How does a binder grip a surface where acidic side chains, amides and exposed backbone, all comfortable in water, lie beside a few hydrophobic groups? That is the problem a nanobody faces at this site on a bacterial DUF1330 domain-containing protein. Every structure and binding effect here comes from prediction, not measurement.

The target: MNQAKVFIVNSTSEADYKVYFVNFESDQKNHQLIAGGKLVKSKSEANVKVFMAKFSSDADIKIMRKNFPK

The starting nanobody: EVQLVESGGGVVQPGGSLRLSCAASGFTISNYNMYWYRQAAGIERELIASIFRNVAPYYVDSVKGRFTISRDNSENTMYLQMNSLRAEDTGLYYCAARGAGSYRGPDSNGVYWGQGTLVTVSS

This is the structural model for those sequences.
């Protein structure tokens, strides 16, 4: 129902989900949590905070760059 | 002291049901985003469901329609109702909590984890 309003955080302890970029549609996982949403400029506007994971094995969400909120 | 304690795990036949509980102490769950993760042997811990403050619950595709996450703020407890269980659902189930929005609990940047409750689905 609600569109994802995403804010990128710099620590895993602040993040609601950890995100990793993938190159193929078949490698995506849980991407519907944020796909089609928008980036916001503050935590107070956000309904989802994300941390960009360094490893795919660490991520809750795997998403193609074209689907990541803008 | 902040603590999450899972309970309700056990051995069940395929097609059976279990209800897991995640009781919180040292903080009030109404200010937190809550999660269920599971970990099967040889697999990384995976998100299976989440319930954020004022947001409809999220479920991964493999449990959608079979599992229901809920919370009871008056009991300070989150639940996972698991129906139509399959062998693939076997694993250690963890609850987790993070402050919603800008909220910070007693440990201002922490994520809280339970120790897990074991679910075994076998014939």
């Amino acid at each position: 129902m609600n569109q994802a309003k995403v804010f990128i955080v710099n620590s895993t302890s602040e993040a609601d989900y950890k995100v990793y970029f993938v190159n193929f549609e078949s490698d995506q996982k849980n991407h519907q949590l944020i796909a089609g949403g928008k980036l916001v400029k503050s935590k107070s506007e956000a309904n989802v905070k994300v941390f960009m994971a360094k490893f795919s094995s660490d991520a809750d969400i795997k998403i193609m760059r074209k689907n990541f909120p803008k | 002291e902040v603590q999450l304690v899972e309970s309700g795990g056990g051995v069940v036949q395929p097609g059976g049901s279990l209800r897991l509980s995640c009781a919180a102490s040292g903080f009030t769950i109404s200010n937190y985003n809550m999660y269920w993760y599971r970990q099967a042997a040889g697999i990384e811990r995976e998100l299976i469901a989440s319930i954020f403050r004022n947001v409809a619950p999220y479920y991964v595709d493999s449990v959608k329609g079979r599992f229901t996450i809920s919370r009871d703020n008056s009991e300070n407890t989150m639940y996972l109702q698991m129906n139509s269980l399959r062998a693939e659902d076997t694993g250690l189930y963890y609850c987790a909590a993070r402050g919603a929005g800008s909220y910070r609990g007693p440990d201002s940047n922490g994520v809280y984890w339970g120790q897990g409750t074991l679910v075994t689905v076998s014939s």

Numbering is sequential along each chain, not by antibody convention. Each design is compared with its parent, the best so far, and residues are the binder's unless assigned to the target.

## Y58->H + R104->S

Y58 in CDR2 hydrogen-bonds to target N30 and Q32 and leans on target L33, while R104 in CDR3 forms a salt bridge with target E14. Would Y58->H + R104->S make the binder better? Probably not; it looks worse. No reliable pose emerges, and either substitution could be responsible.

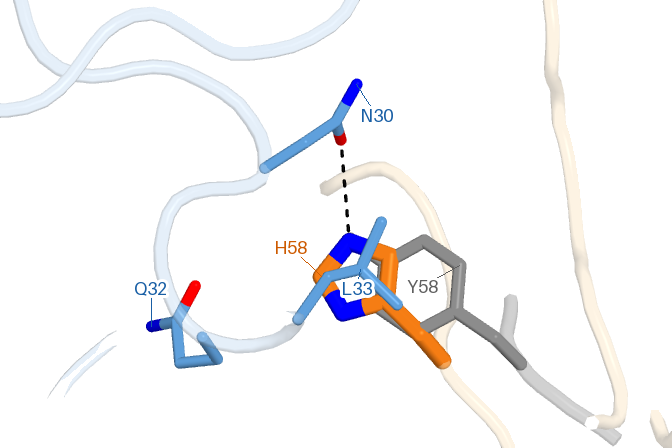
Y58->H, with the old side chain gray, the new one orange, and target N30, Q32 and L33 blue. These views use one predicted model apiece and draw its polar contacts as dashes; some don't hold up in repeat predictions, and the text doesn't count them.

## S102->Q

S102 in CDR3 grazes target K43 and S44. What should we expect of S102->Q? Weaker predicted binding. The pose is uncertain, though glutamine may be too long here.

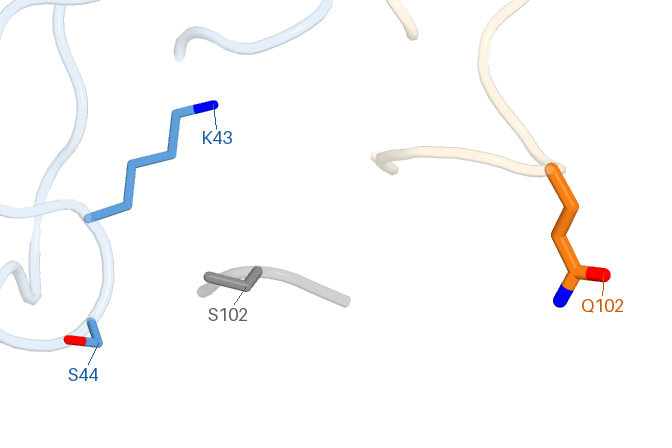
S102->Q, overlaid on the parent's pose, near target K43 and S44.

## A100->Y

A100 in CDR3 just brushes target K49. Is binding lower or higher after A100->Y? Lower, by prediction. The loop may not accommodate a ring, but no dependable pose confirms this.

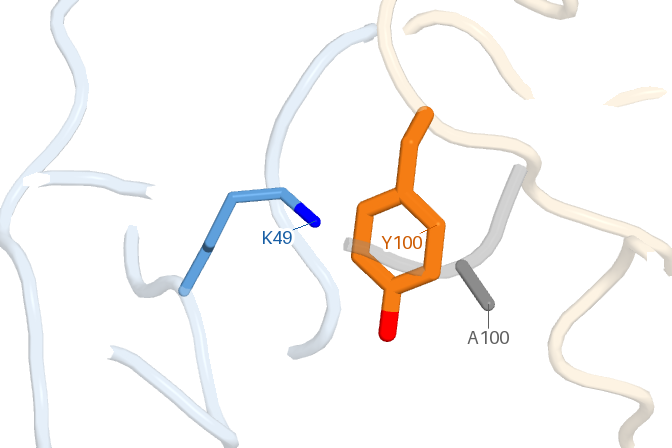
A100->Y, overlaid on the parent's pose, near target K49.

## F52->W + Y58->G + G99->A

In CDR2, F52 rests against target D16 and Y17, and Y58 against target N30, Q32 and L33; CDR3's G99 skims target K49. Would F52->W + Y58->G + G99->A help? Probably not; it looks worse. Without a trustworthy pose, contacts cannot tell us why.

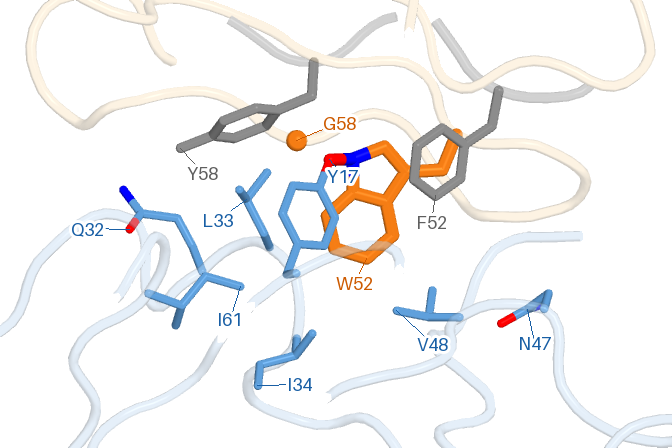
F52->W + Y58->G near target Y17, Q32, L33 and V48.

## Y35->W + Y58->W

Y35 in CDR1 hydrogen-bonds to target D16 and touches target Y17; Y58 bonds to target N30 and Q32. What effect should Y35->W + Y58->W have? It is expected to enhance binding, and this becomes the parent.

W35 lies against target D16 and Y17, hydrogen-bonding to the latter, while W58 covers target N30 and L33. Several framework contacts disappear as the loops reach target N47 and V48. Broader rings may reseat the binder, though neither earns the credit alone.

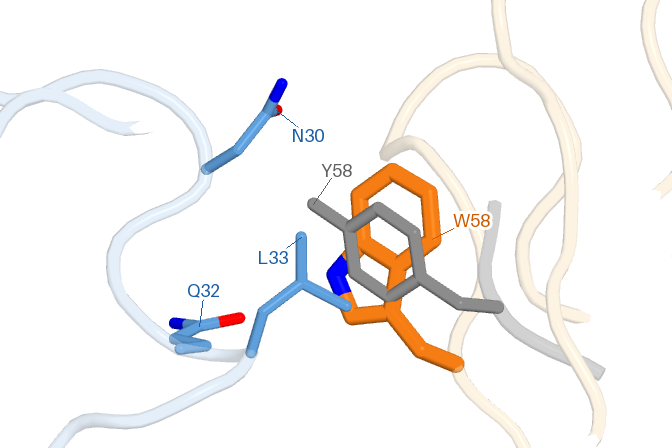
Y58->W beside target N30, Q32 and L33.

## N33->F + R98->N

N33 in CDR1 hydrogen-bonds to target D16 and N47. R98 in CDR3 bonds to the target backbone at S13 and A15 and pairs with the charge of target D16. Is binding lower or higher after N33->F + R98->N? Far lower, by prediction. No clear pose forms, perhaps because the polar network around target D16 is disrupted.

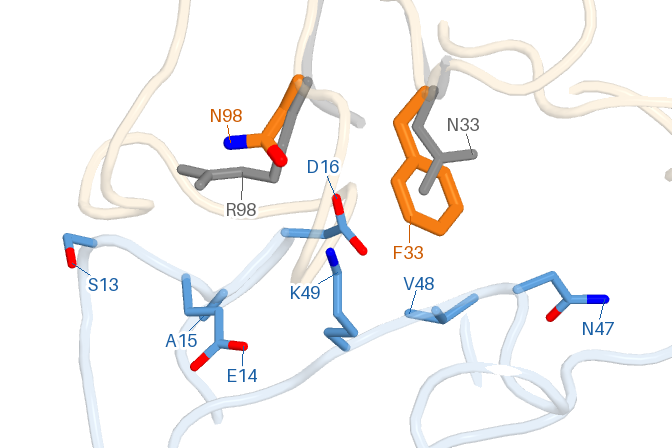
N33->F + R98->N, overlaid on the parent's pose, near target A15, D16 and N47.

## V55->A + R98->K

V55 in CDR2 touches target N47, and R98 runs along target S13 to D16. Would V55->A + R98->K improve matters? Probably not; it looks worse. A55 makes no lasting contact, and K98 bonds to target backbone but misses target D16. Either loss could matter.

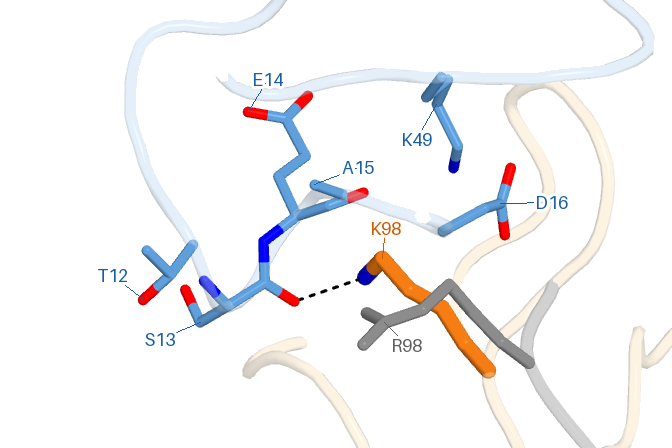
R98->K beside target S13 to D16.

## G99->D + G110->S

In CDR3, G99's backbone bonds to target K49, and G110 grazes target S13. What do we expect from G99->D + G110->S? Diminished predicted binding. The pose is unresolved; the loop may need glycine's flexibility.

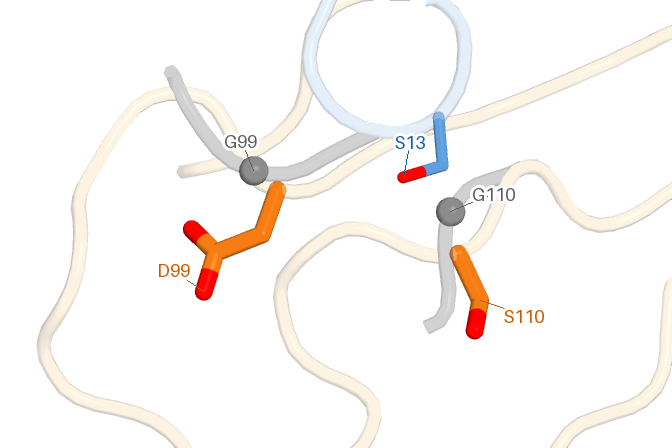
G99->D + G110->S near target S13.

## W35->S + R98->H + G101->L

W35 and R98 both meet target D16, and G101's backbone in CDR3 bonds to target K49. Does W35->S + R98->H + G101->L lower or raise binding? It is predicted to lower it greatly. No convincing pose remains, plausibly because several anchors change together.

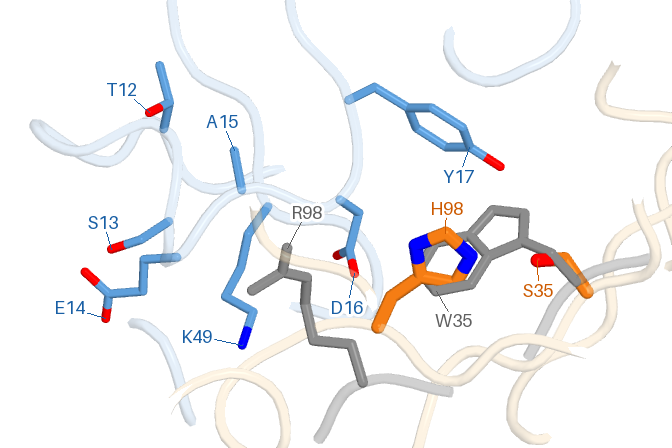
W35->S + R98->H, overlaid on the parent's pose, near target S13 to Y17.

## R98->N

R98 still holds the target's backbone and D16. Would R98->N alone make the binder better? Probably, yes, and this becomes the parent.

N98 hydrogen-bonds to target D16 and to the target backbone at E14 and A15, so a neutral amide apparently serves without a salt bridge. This also implicates N33->F in the earlier paired loss.

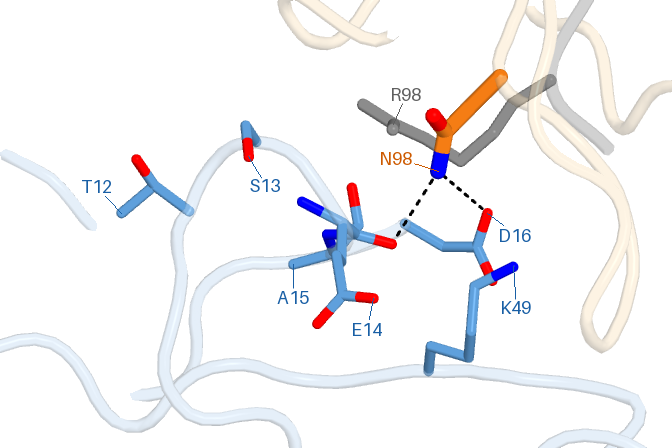
R98->N beside target E14, A15 and D16.

## W35->F + N98->R

W35 contacts target D16 and Y17, and N98 bonds to target E14 through D16. What should W35->F + N98->R do? It is expected to diminish binding sharply, and gives no reliable pose. Arginine has served at 98 before, so the smaller ring at 35 is suspect in this setting.

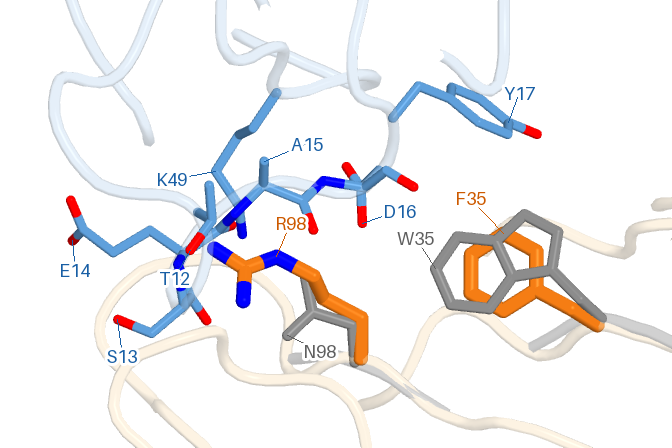
W35->F + N98->R, overlaid on the parent's pose, near target S13 to Y17.

## W35->F + W58->G + N98->R

Take that same pair and also remove the ring of W58, which lies on target N30 and L33. Is binding lower or higher after W35->F + W58->G + N98->R? Higher, by prediction, and this becomes the parent.

F35 rests on target D16, G58 scarcely reaches target L33, and R98 again bonds to target backbone. S50 gains a hydrogen bond to target Y17, and N33 and N54 to target N47, while R104 loses its salt bridge. Only W58->G separates this design from the previous one, so it makes the difference, perhaps by giving the binder room to settle.

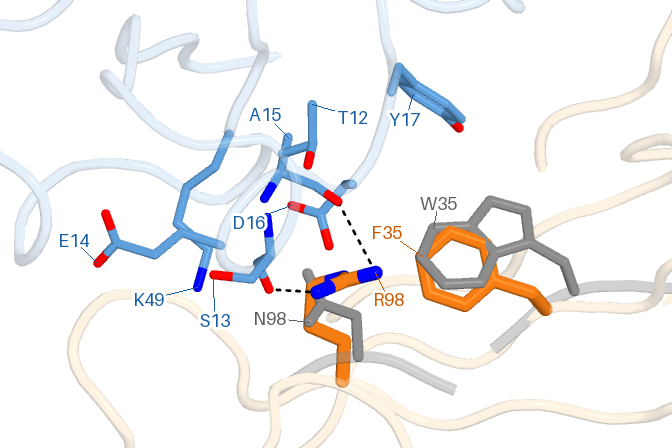
W35->F + N98->R beside target S13 to Y17.

## N54->V + S102->T

N54's backbone in CDR2 bonds to target N47, and S102 to the backbone of target S44. Would N54->V + S102->T help? Probably not; it looks far worse. Both bonds give way to packing, and N33 loses target N47, although V54 gains a backbone bond to target N2. Branched side chains may distort these loops.

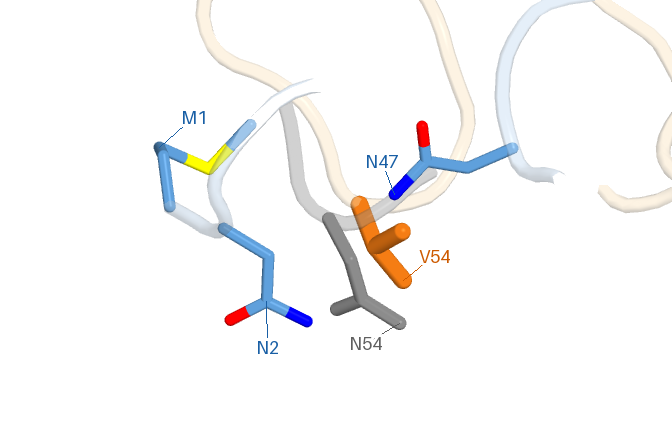
N54->V near target M1, N2 and N47.

## F52->I + N54->E + S102->F

F52 sits against target D16, Y17 and V48, while N54 and S102 bond to target N47 and S44. What effect should F52->I + N54->E + S102->F have? It is expected to weaken binding. I52 keeps the packing, but hydrogen bonds from positions 54, 101 and 102 vanish, which may explain the decline.

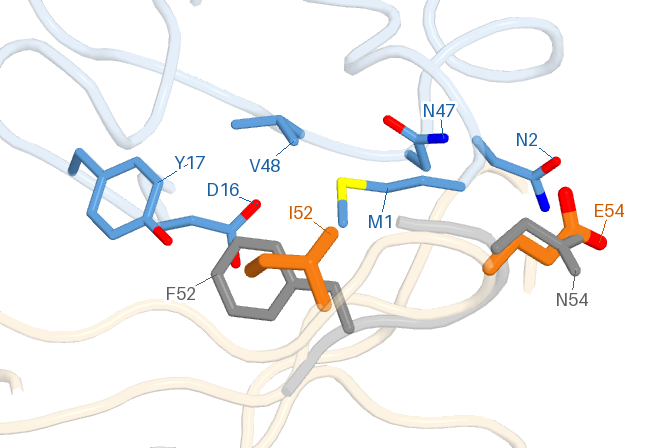
F52->I + N54->E near target D16, Y17, N47 and V48.

## N54->E + V55->D + R98->L

N54 and V55 meet target N47, and R98 holds target backbone. Is binding lower or higher after N54->E + V55->D + R98->L? Much lower, by prediction, with no settled pose. Leucine's side chain cannot hydrogen-bond, and added acids may suit this partly acidic site poorly.

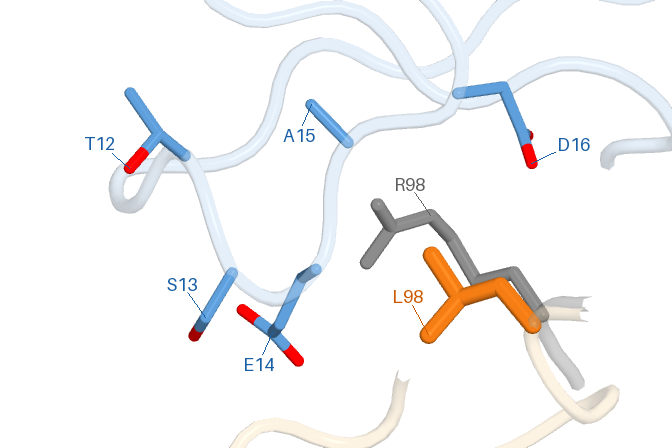
R98->L, overlaid on the parent's pose, near target S13 to D16.

## S50->V + R98->S

S50 in CDR2 bonds to target Y17, and R98 to target S13 and A15. Would S50->V + R98->S be an improvement? Probably not; it looks far worse. The pose is uncertain, but valine lacks a hydroxyl and serine may be too short at 98.

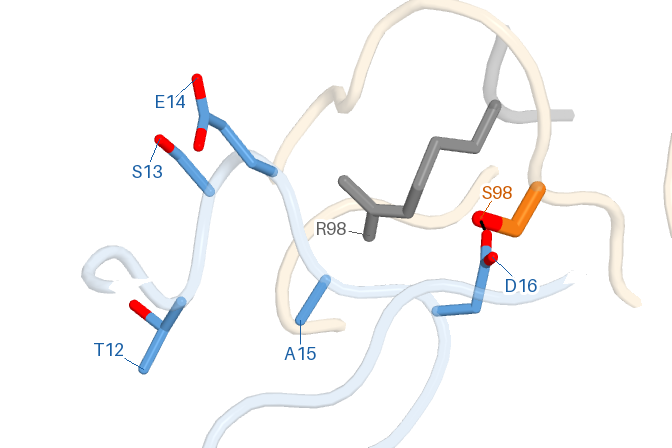
R98->S near target S13 to D16.

## R53->P

R53 in CDR2 only brushes target N47. What should R53->P do to binding? It is expected to have essentially no effect, so the parent stays. Proline's contact is equally faint, and losing N54's backbone bond seems to cost little.

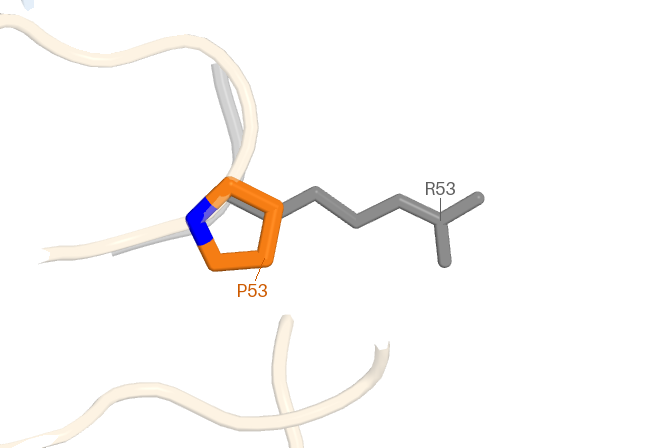
R53->P, with no target residue close enough to draw.

## What does this target want?

The best design comes from W35->F + W58->G + N98->R: EVQLVESGGGVVQPGGSLRLSCAASGFTISNYNMFWYRQAAGIERELIASIFRNVAPGYVDSVKGRFTISRDNSENTMYLQMNSLRAEDTGLYYCAARGAGSYRGPDSNGVYWGQGTLVTVSS

It differs from the start only by Y35->F + Y58->G, yet is predicted to bind far better, with a confidently modelled interface.

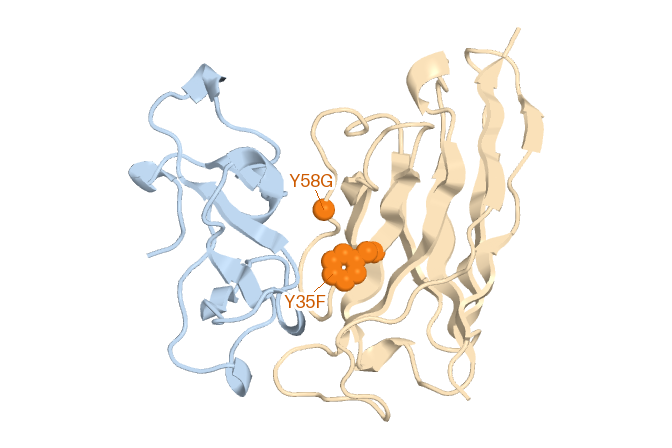
The final complex, target pale blue and binder pale orange, with side chains that differ from the start as orange spheres.

The predictions favor surrounding target D16 and Y17 with rings at 35 and 52 and small hydrogen-bonding partners, N33 and S50. At 98 they favor arginine or asparagine, depending on the other positions, to bond with the target's exposed backbone. Positions 35 and 58 are best chosen together: tryptophan works at both, whereas F35 prefers G58 to W58.

They also favor keeping G99 through S102 small, where the loop bonds to target K49 and S44. Avoid phenylalanine at 33 and bulk at 100 or 102. Treat substitutions at 54 and 55 with caution, though that evidence comes only from combined changes.